Biochemist: The starting design is a nanobody against a streptococcal NOL1/NOP2/sun family protein.

Target: MWQEFAQNHLKVNLPGILQTFGDQLYLLPELLPDLGKLKIARNGLHLGTFKKKRFEPSFALGLALKPSQVEQSVEIGQEAFVKYAAGETVQLAESLPNGWYQVLVKGNGLGFAKVTGNVLKNYFPKGLRFK

Nanobody: QVQLQESGGGLVQPGGSLRLSCAASGFTSSFYKESWVRQAPGEGREWVSDIFVPGNFTYYADSVKGRFTIARDNVKNTLYLLMDSLKSDDTAVYYCARVVLSLSTGEITEYWGQGTQVTVSS

Backbone model:
């Protein structure tokens, strides 16, 4: 699941050690001996969640990657960002191929989200949402 | 040790102005949102304003729109709340909060200051 997601959505290899905890996937640095199975690495990267039949990329992954490192990204304007950060879906100006996109505002990563037609589904973390 | 420390509160007459400061220290991770929240005596906490760091977007409660301004000084790592046209019902303890997302764990953590008293009375 992760390998398929990475192959289809990333233009780069992410060096490190893959480690799972429950249904969560993490990337640890190769030279991180004290962060074994007892703790989540502070210098690693949360990659995402294993769902029943798919890998769901994390918000952290979408923040950490530059647009040049992903196959697909979508820029949203400030007005759309307010809606997105409040937990709403966003309607795009044009339809895009269905799939996962890195979401950008002013070139800054806002995680990943699914696009279906011209609809950007909301994946903005609840703990970060506007009220 | 991470710390948020508010200052700038005080006693002011209706129609007056104050600038609150929230100095942040000890943080090593980036953060994604800072907020001002207030609490009047005997009441629950009331959200006042957010600043969302990507894009520097600001958002205000209707009760303070047009009177209050949230701002940051990134060099001093200090959050501000500029309060104008103060009313008696703005009397409260004002807290700043910072929300941090850990890229490594995906965990969201809230940090809070100790608060600063604002009193608006004639």
């Amino acid at each position: 699941m992760w390998q398929e997601f990475a192959q289809n959505h990333l233009k780069v290899n992410l060096p490190g050690i893959l480690q799972t905890f429950g249904d969560q996937l993490y990337l640890l640095p190769e030279l991180l001996p004290d962060l074994g199975k007892l703790k989540i690495a502070r210098n690693g990267l949360h990659l995402g969640t294993f769902k029943k039949k798919r890998f769901e990329p994390s918000f952290a992954l979408g923040l950490a990657l530059k647009p040049s490192q992903v196959e697909q990204s979508v820029e949203i304007g400030q007005e759309a960002f307010v809606k997105y950060a409040a937990g709403e879906t966003v309607q795009l100006a044009e339809s895009l191929p269905n799939g996962w996109y890195q979401v950008l505002v002013k070139g800054n990563g806002l995680g990943f989200a699914k696009v279906t037609g011209n609809v950007l589904k909301n994946y903005f973390p609840k703990g970060l949402r506007f009220k | 040790q991470v710390q948020l420390q508010e200052s700038g509160g005080g006693l002011v007459q209706p129609g007056g102005s104050l600038r609150l400061s929230c100095a942040a220290s000890g943080f090593t991770s980036s953060f994604y949102k800072e907020s001002w929240v207030r609490q009047a005596p005997g009441e629950g906490r009331e959200w006042v304003s957010d600043i969302f760091v990507p894009g520097n977007f600001t958002y205000y409660a209707d009760s303070v729109k047009g009177r209050f301004t949230i701002a940051r000084d990134n060099v001093k790592n200090t959050l501000y709340l500029l309060m104008d046209s103060l009313k008696s019902d703005d009397t409260a303890v004002y807290y700043c909060a910072r929300v941090v997302l850990s890229l490594s764990t995906g965990e969201i953590t809230e940090y809070w200051g100790q608060g600063t008293q604002v009193t608006v009375s004639s």

How does it sit?

Structural biologist: Numbering each chain sequentially, the nanobody's CDR1 lies against target L63, L128 and R129, and CDR2 covers target F81, F124 and F130. CDR3 pairs backbones with target strand residue H46 and touches helical F59 and A60. All structures and effects here come from prediction rather than measurement, so real binding may differ.

Biochemist: Nanobody F57 rests on target Q78, F81, V105 and K106, while its D50 and T105 only graze the surface. Should D50F/F57W/T105Q be considered a gain-of-binding mutant?

Structural biologist: No, it loses much of its predicted binding. No reliable pose emerges. Larger CDR2 side chains may crowd the interface, but no single mutation can be blamed.

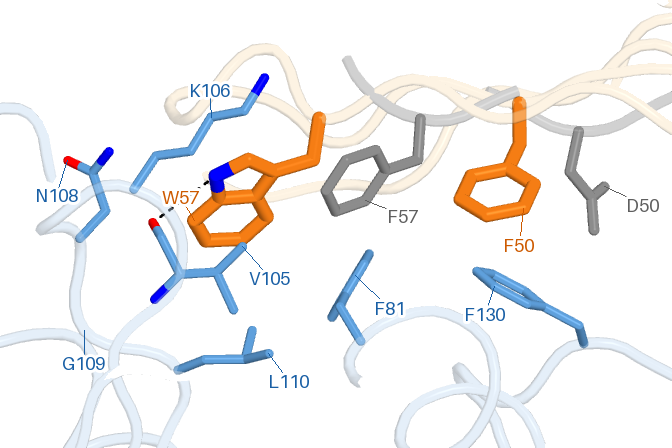
F57W and D50F near target F81, V105 and F130, with old side chains gray, new ones orange and target residues blue. Each close-up shows one of several predicted models, with close polar atoms joined by dashes; only those that persist from model to model count as bonds in the text.

Biochemist: Nanobody K33 hydrogen-bonds to target R129's backbone, and S104 to those of target A41 and H46. What does K33E/S104K do to predicted binding?

Structural biologist: Decline. It is steep, with no dependable pose. Glutamate cannot donate lysine's hydrogen bond, and lysine may be too long at 104.

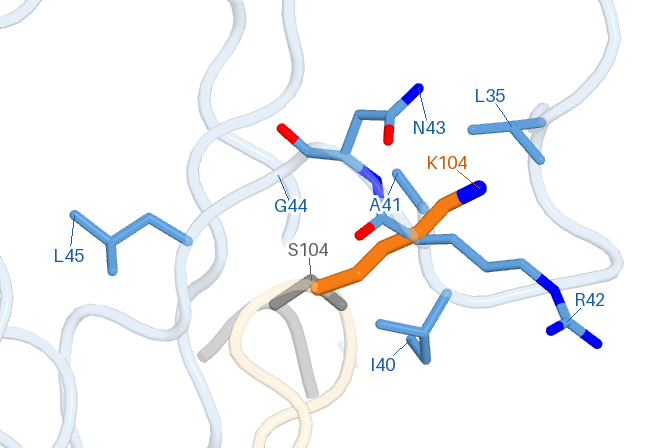
S104K, overlaid on the earlier pose, near target A41 and G44.

Biochemist: In CDR3, T105 skims target Y26, A41 and H46, and I108 touches target G127 and L128. Is binding preserved in T105I/I108P?

Structural biologist: No, it's predicted to fall sharply. Placement becomes uncertain, perhaps because proline distorts the loop.

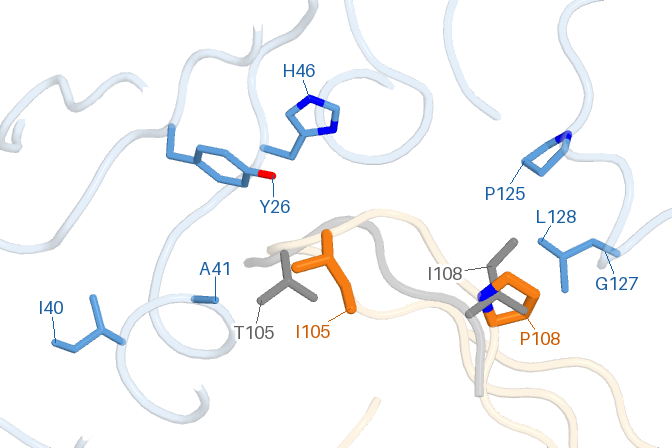
T105I and I108P near target H46, G127 and L128.

Biochemist: Y32A/S104A trims a CDR1 ring touching target L63 and L128, and the serine bonded to target A41. Is binding worse or better?

Structural biologist: Better, as modelled, so this becomes the running best. A32 has no stable contact. A104 loses the A41 bond but keeps pairing with target H46 and touches N43 and G44. Nanobody F31 now reaches target L63, and L101 reaches target A60 and L128. Trimming may let these hydrophobic neighbours settle in, though neither mutation is isolated.

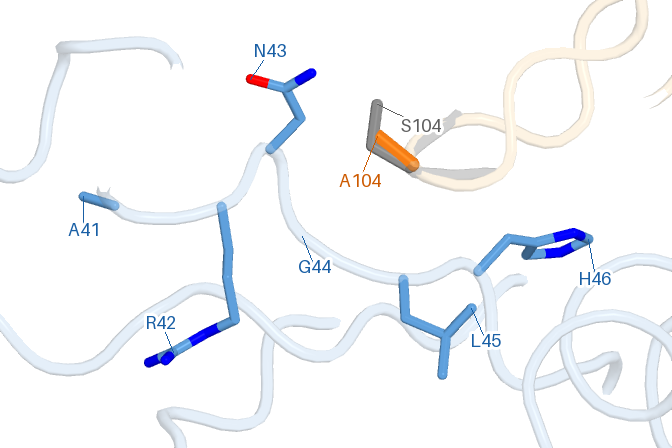
S104A beside target A41, G44 and H46.

Biochemist: Now nanobody K33 meets target L128 and R129, F52 meets target F81, A85, F124 and F130, and L103 meets target H46, A60 and L63. Should I expect K33R/F52M/L103V to boost binding?

Structural biologist: No, expect a large decline. Three contacting side chains change shape together, and without a trustworthy pose the cause stays open.

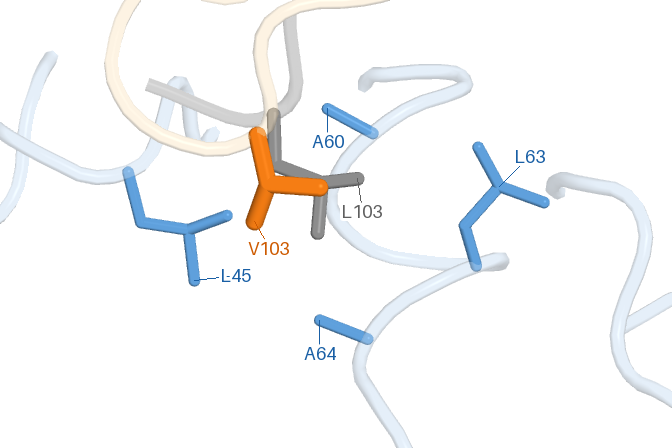
L103V near target A60 and L63.

Biochemist: F52I/L103I/A104L changes two of those residues, plus the alanine against target N43 and G44. Which binds more tightly, this mutant or the running best?

Structural biologist: The running best, by a wide predicted margin. The mutant finds no convincing placement; leucine may be too bulky at 104, or isoleucine ill-shaped at 52.

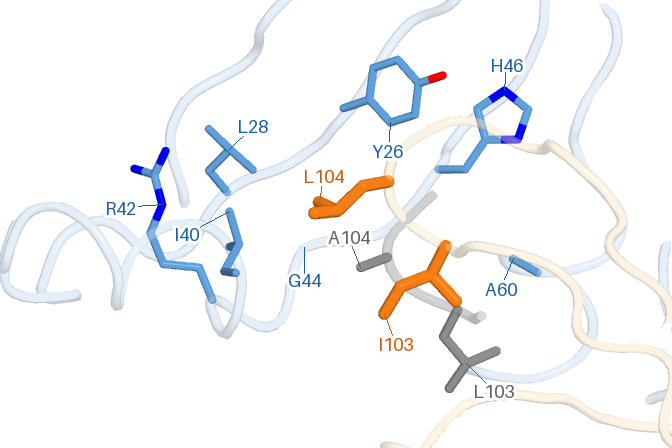
L103I and A104L near target G44, H46 and A60.

Biochemist: A104I/E110Y replaces that alanine and a CDR3 glutamate that brushes target K131. Is it a gain-of-binding mutant?

Structural biologist: No, computed binding drops heavily. Yet I104 keeps alanine's contacts and Y110 gains a hydrogen bond to target G127's backbone, so the contacts don't explain the loss.

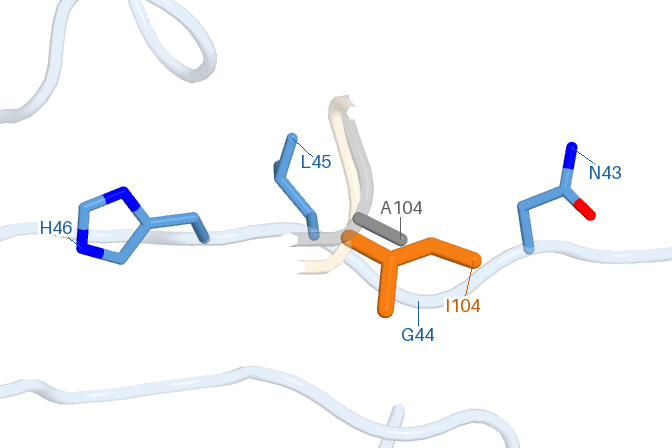
A104I beside target N43, G44 and H46.

Biochemist: Nanobody K33 holds target L128 and R129, and D50 leans on target F130. A verdict on the predicted effect of K33T/D50G?

Structural biologist: Decline. T33 touches target L128 and F130 but loses the R129 hydrogen bond, and G50 hardly reaches F130. Both are probably too short to do their predecessors' work.

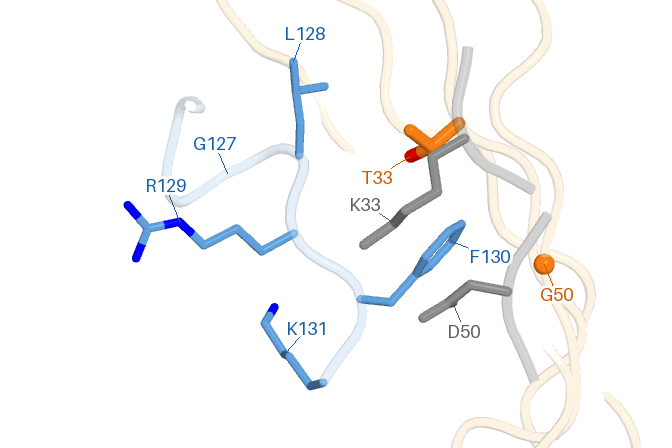
K33T and D50G near target L128, R129 and F130.

Biochemist: In CDR3, V99 touches target L128, L101 touches target F59, A60 and L128, and L103 lies against target A60 and L63. Is binding preserved in V99Q/L101W/L103K?

Structural biologist: No, it's greatly reduced in the prediction, with no settled pose. This hydrophobic patch plausibly cannot take an amide, a bulky ring and a charge together.

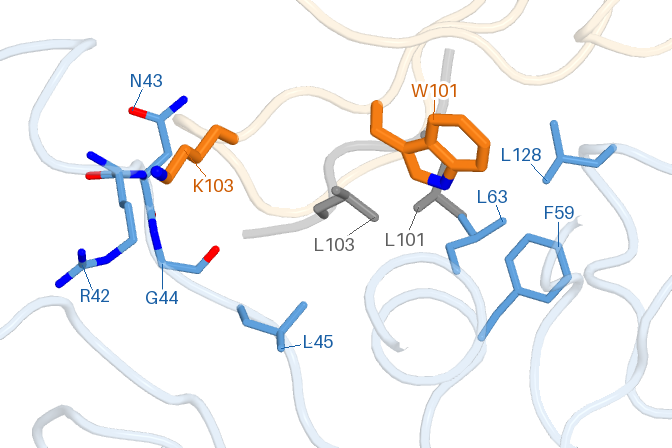
L101W and L103K, overlaid on the earlier pose, near target F59, L63 and L128.

Biochemist: F52L/V99T/L103I alters the ring among the target's phenylalanines, the valine on target L128 and the leucine on target A60 and L63. Worse or better?

Structural biologist: Better in predicted binding, and all three join the running best. L52 keeps target F81, F124 and F130, T99 keeps L128, and I103 keeps A60 and H46 but leaves L63. Nanobody D50 gains a hydrogen bond to target K131's backbone, F31 reaches target F124, and F57 trades target K106 for F130. The benefit may come from this repacking, with no single mutation clearly responsible.

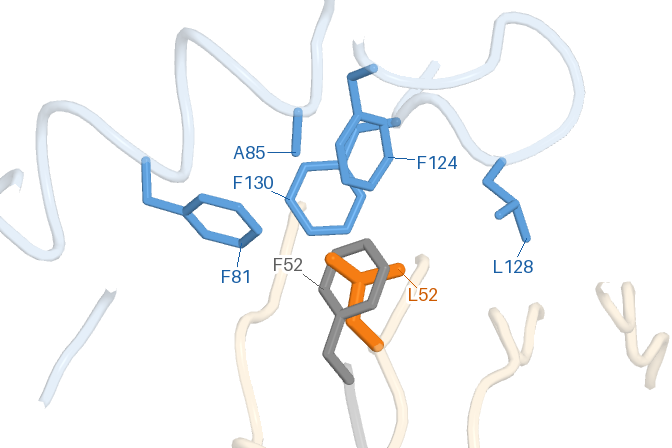
F52L among target F81, F124 and F130.

Biochemist: Nanobody D50 now holds target F130 and K131, F57 covers target Q78, F81, V105 and F130, and I103 sits on target A60. Should I expect a boost from D50Y/F57N/I103L?

Structural biologist: No, expect a steep decline. The pose shifts. L103 adds target I40 and L63, but Y50 loses the K131 bond and N57 retains only target F81 and V105. A weakened CDR2 grip is the likely cause.

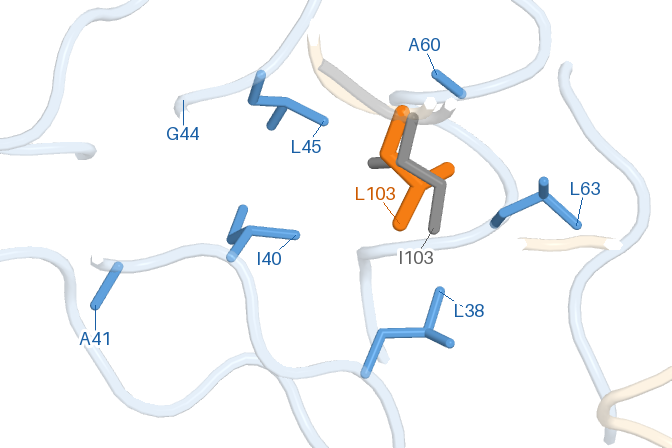
I103L near target I40, A60 and L63.

Biochemist: Nanobody A104 touches target G44 and pairs with H46, while I108 rests on target G127 and L128. Which binds more tightly, A104T/I108Y or the running best?

Structural biologist: The running best is predicted to. T104 keeps target G44 but loses the H46 bond, and Y108 exchanges target L128 for P125. A residue larger than alanine may fit poorly beside the strand.

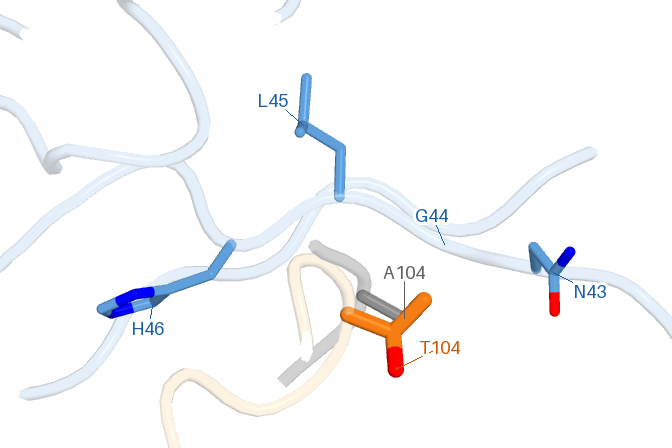
A104T beside target G44 and H46.

Biochemist: F31Y/I108Y combines that same mutation at 108 with a hydroxyl on the CDR1 ring contacting target F59, L63, L110, F124 and L128. Does it count as gain-of-binding?

Structural biologist: No, the modelled loss is large. The nanobody shifts, putting Y31 against target L45, A60, L63 and A64, and Y108 against target P125, G127 and L128. Despite some new contacts, D50 loses its bond to target K131 and L52 leaves target F81. The hydroxyl may be unwelcome in phenylalanine's hydrophobic pocket.

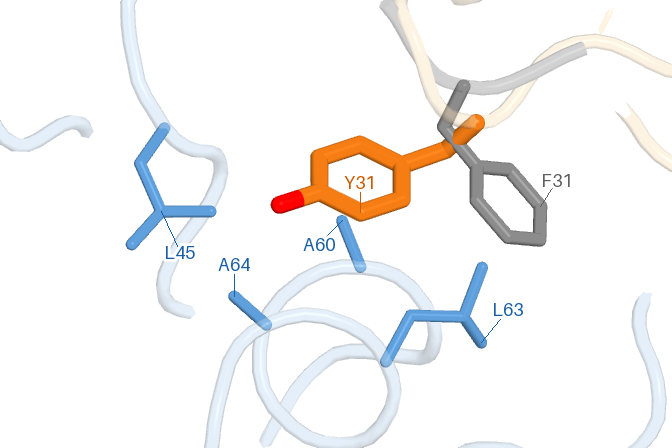
F31Y, with the old binder overlaid on the new pose, near target L45, A60 and L63.

Biochemist: Nanobody K33 still bonds to target R129, while V100 in CDR3 has no lasting contact. A verdict on predicted binding with K33R/V100G?

Structural biologist: Decline. It is severe and leaves no credible pose. Arginine may not fit lysine's space, or glycine may loosen CDR3.

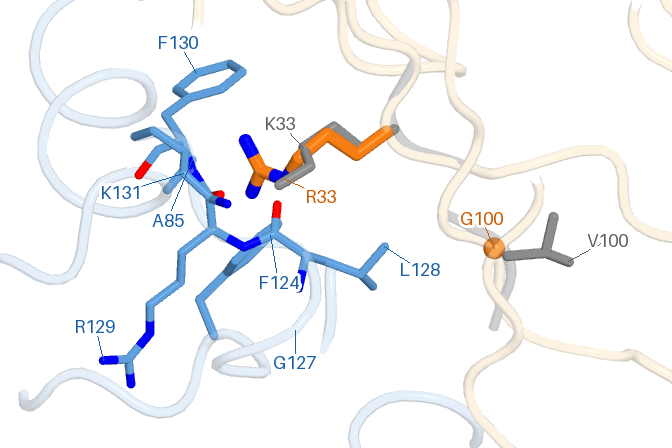
K33R and V100G, overlaid on the earlier pose, near target L128, R129 and F130.

Biochemist: K33W/F57W replaces that lysine and the CDR2 ring on target Q78, F81, V105 and F130. Is binding preserved?

Structural biologist: No, it's expected to be far weaker, and the pose is unresolved. Two tryptophans probably overfill the interface.

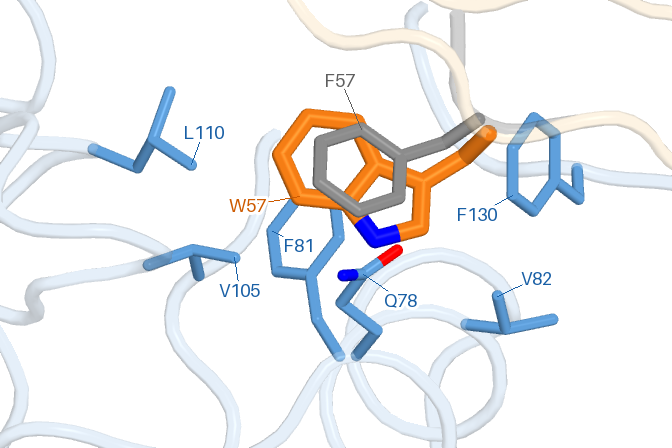
F57W, overlaid on the earlier pose, near target Q78, F81 and F130.

Biochemist: Which design comes out best overall?

Structural biologist: Y32A/F52L/V99T/L103I/S104A, predicted to bind far better than the start, with moderate confidence in its interface.

Its sequence: QVQLQESGGGLVQPGGSLRLSCAASGFTSSFAKESWVRQAPGEGREWVSDILVPGNFTYYADSVKGRFTIARDNVKNTLYLLMDSLKSDDTAVYYCARTVLSIATGEITEYWGQGTQVTVSS

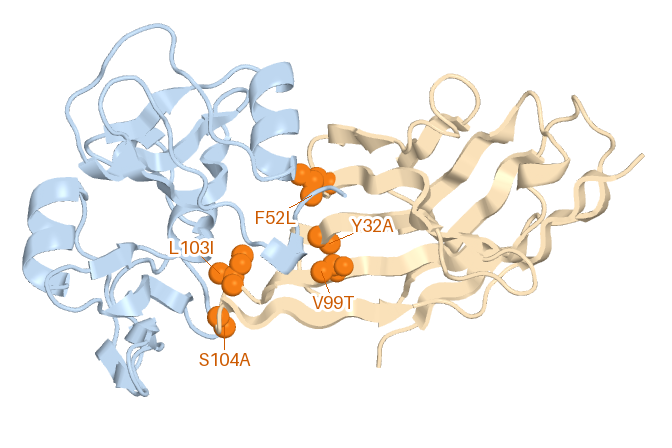
The final complex, with target pale blue, binder pale orange and side chains differing from the start as orange spheres.

Biochemist: What does this target want from a binder?

Structural biologist: The predictions favor closely fitted hydrophobic side chains. Nanobody F31 sits among target F59, L63 and F124, while L52, F57 and Y59 cover the region around target F81 and F130. Nanobody L101 and I108, with the small T99, surround target L128.

They also favor hydrogen bonds to the target's backbone: from nanobody K33 and D50 to target R129 and K131, and from the main chain of I103 and a small A104 to target H46.

They disfavor replacing nanobody K33, D50 or F57, enlarging A104, adding a hydroxyl at 31 or a charge at 103, and putting proline or tyrosine at 108. Every mutant combines mutations, so each of these preferences remains an inference.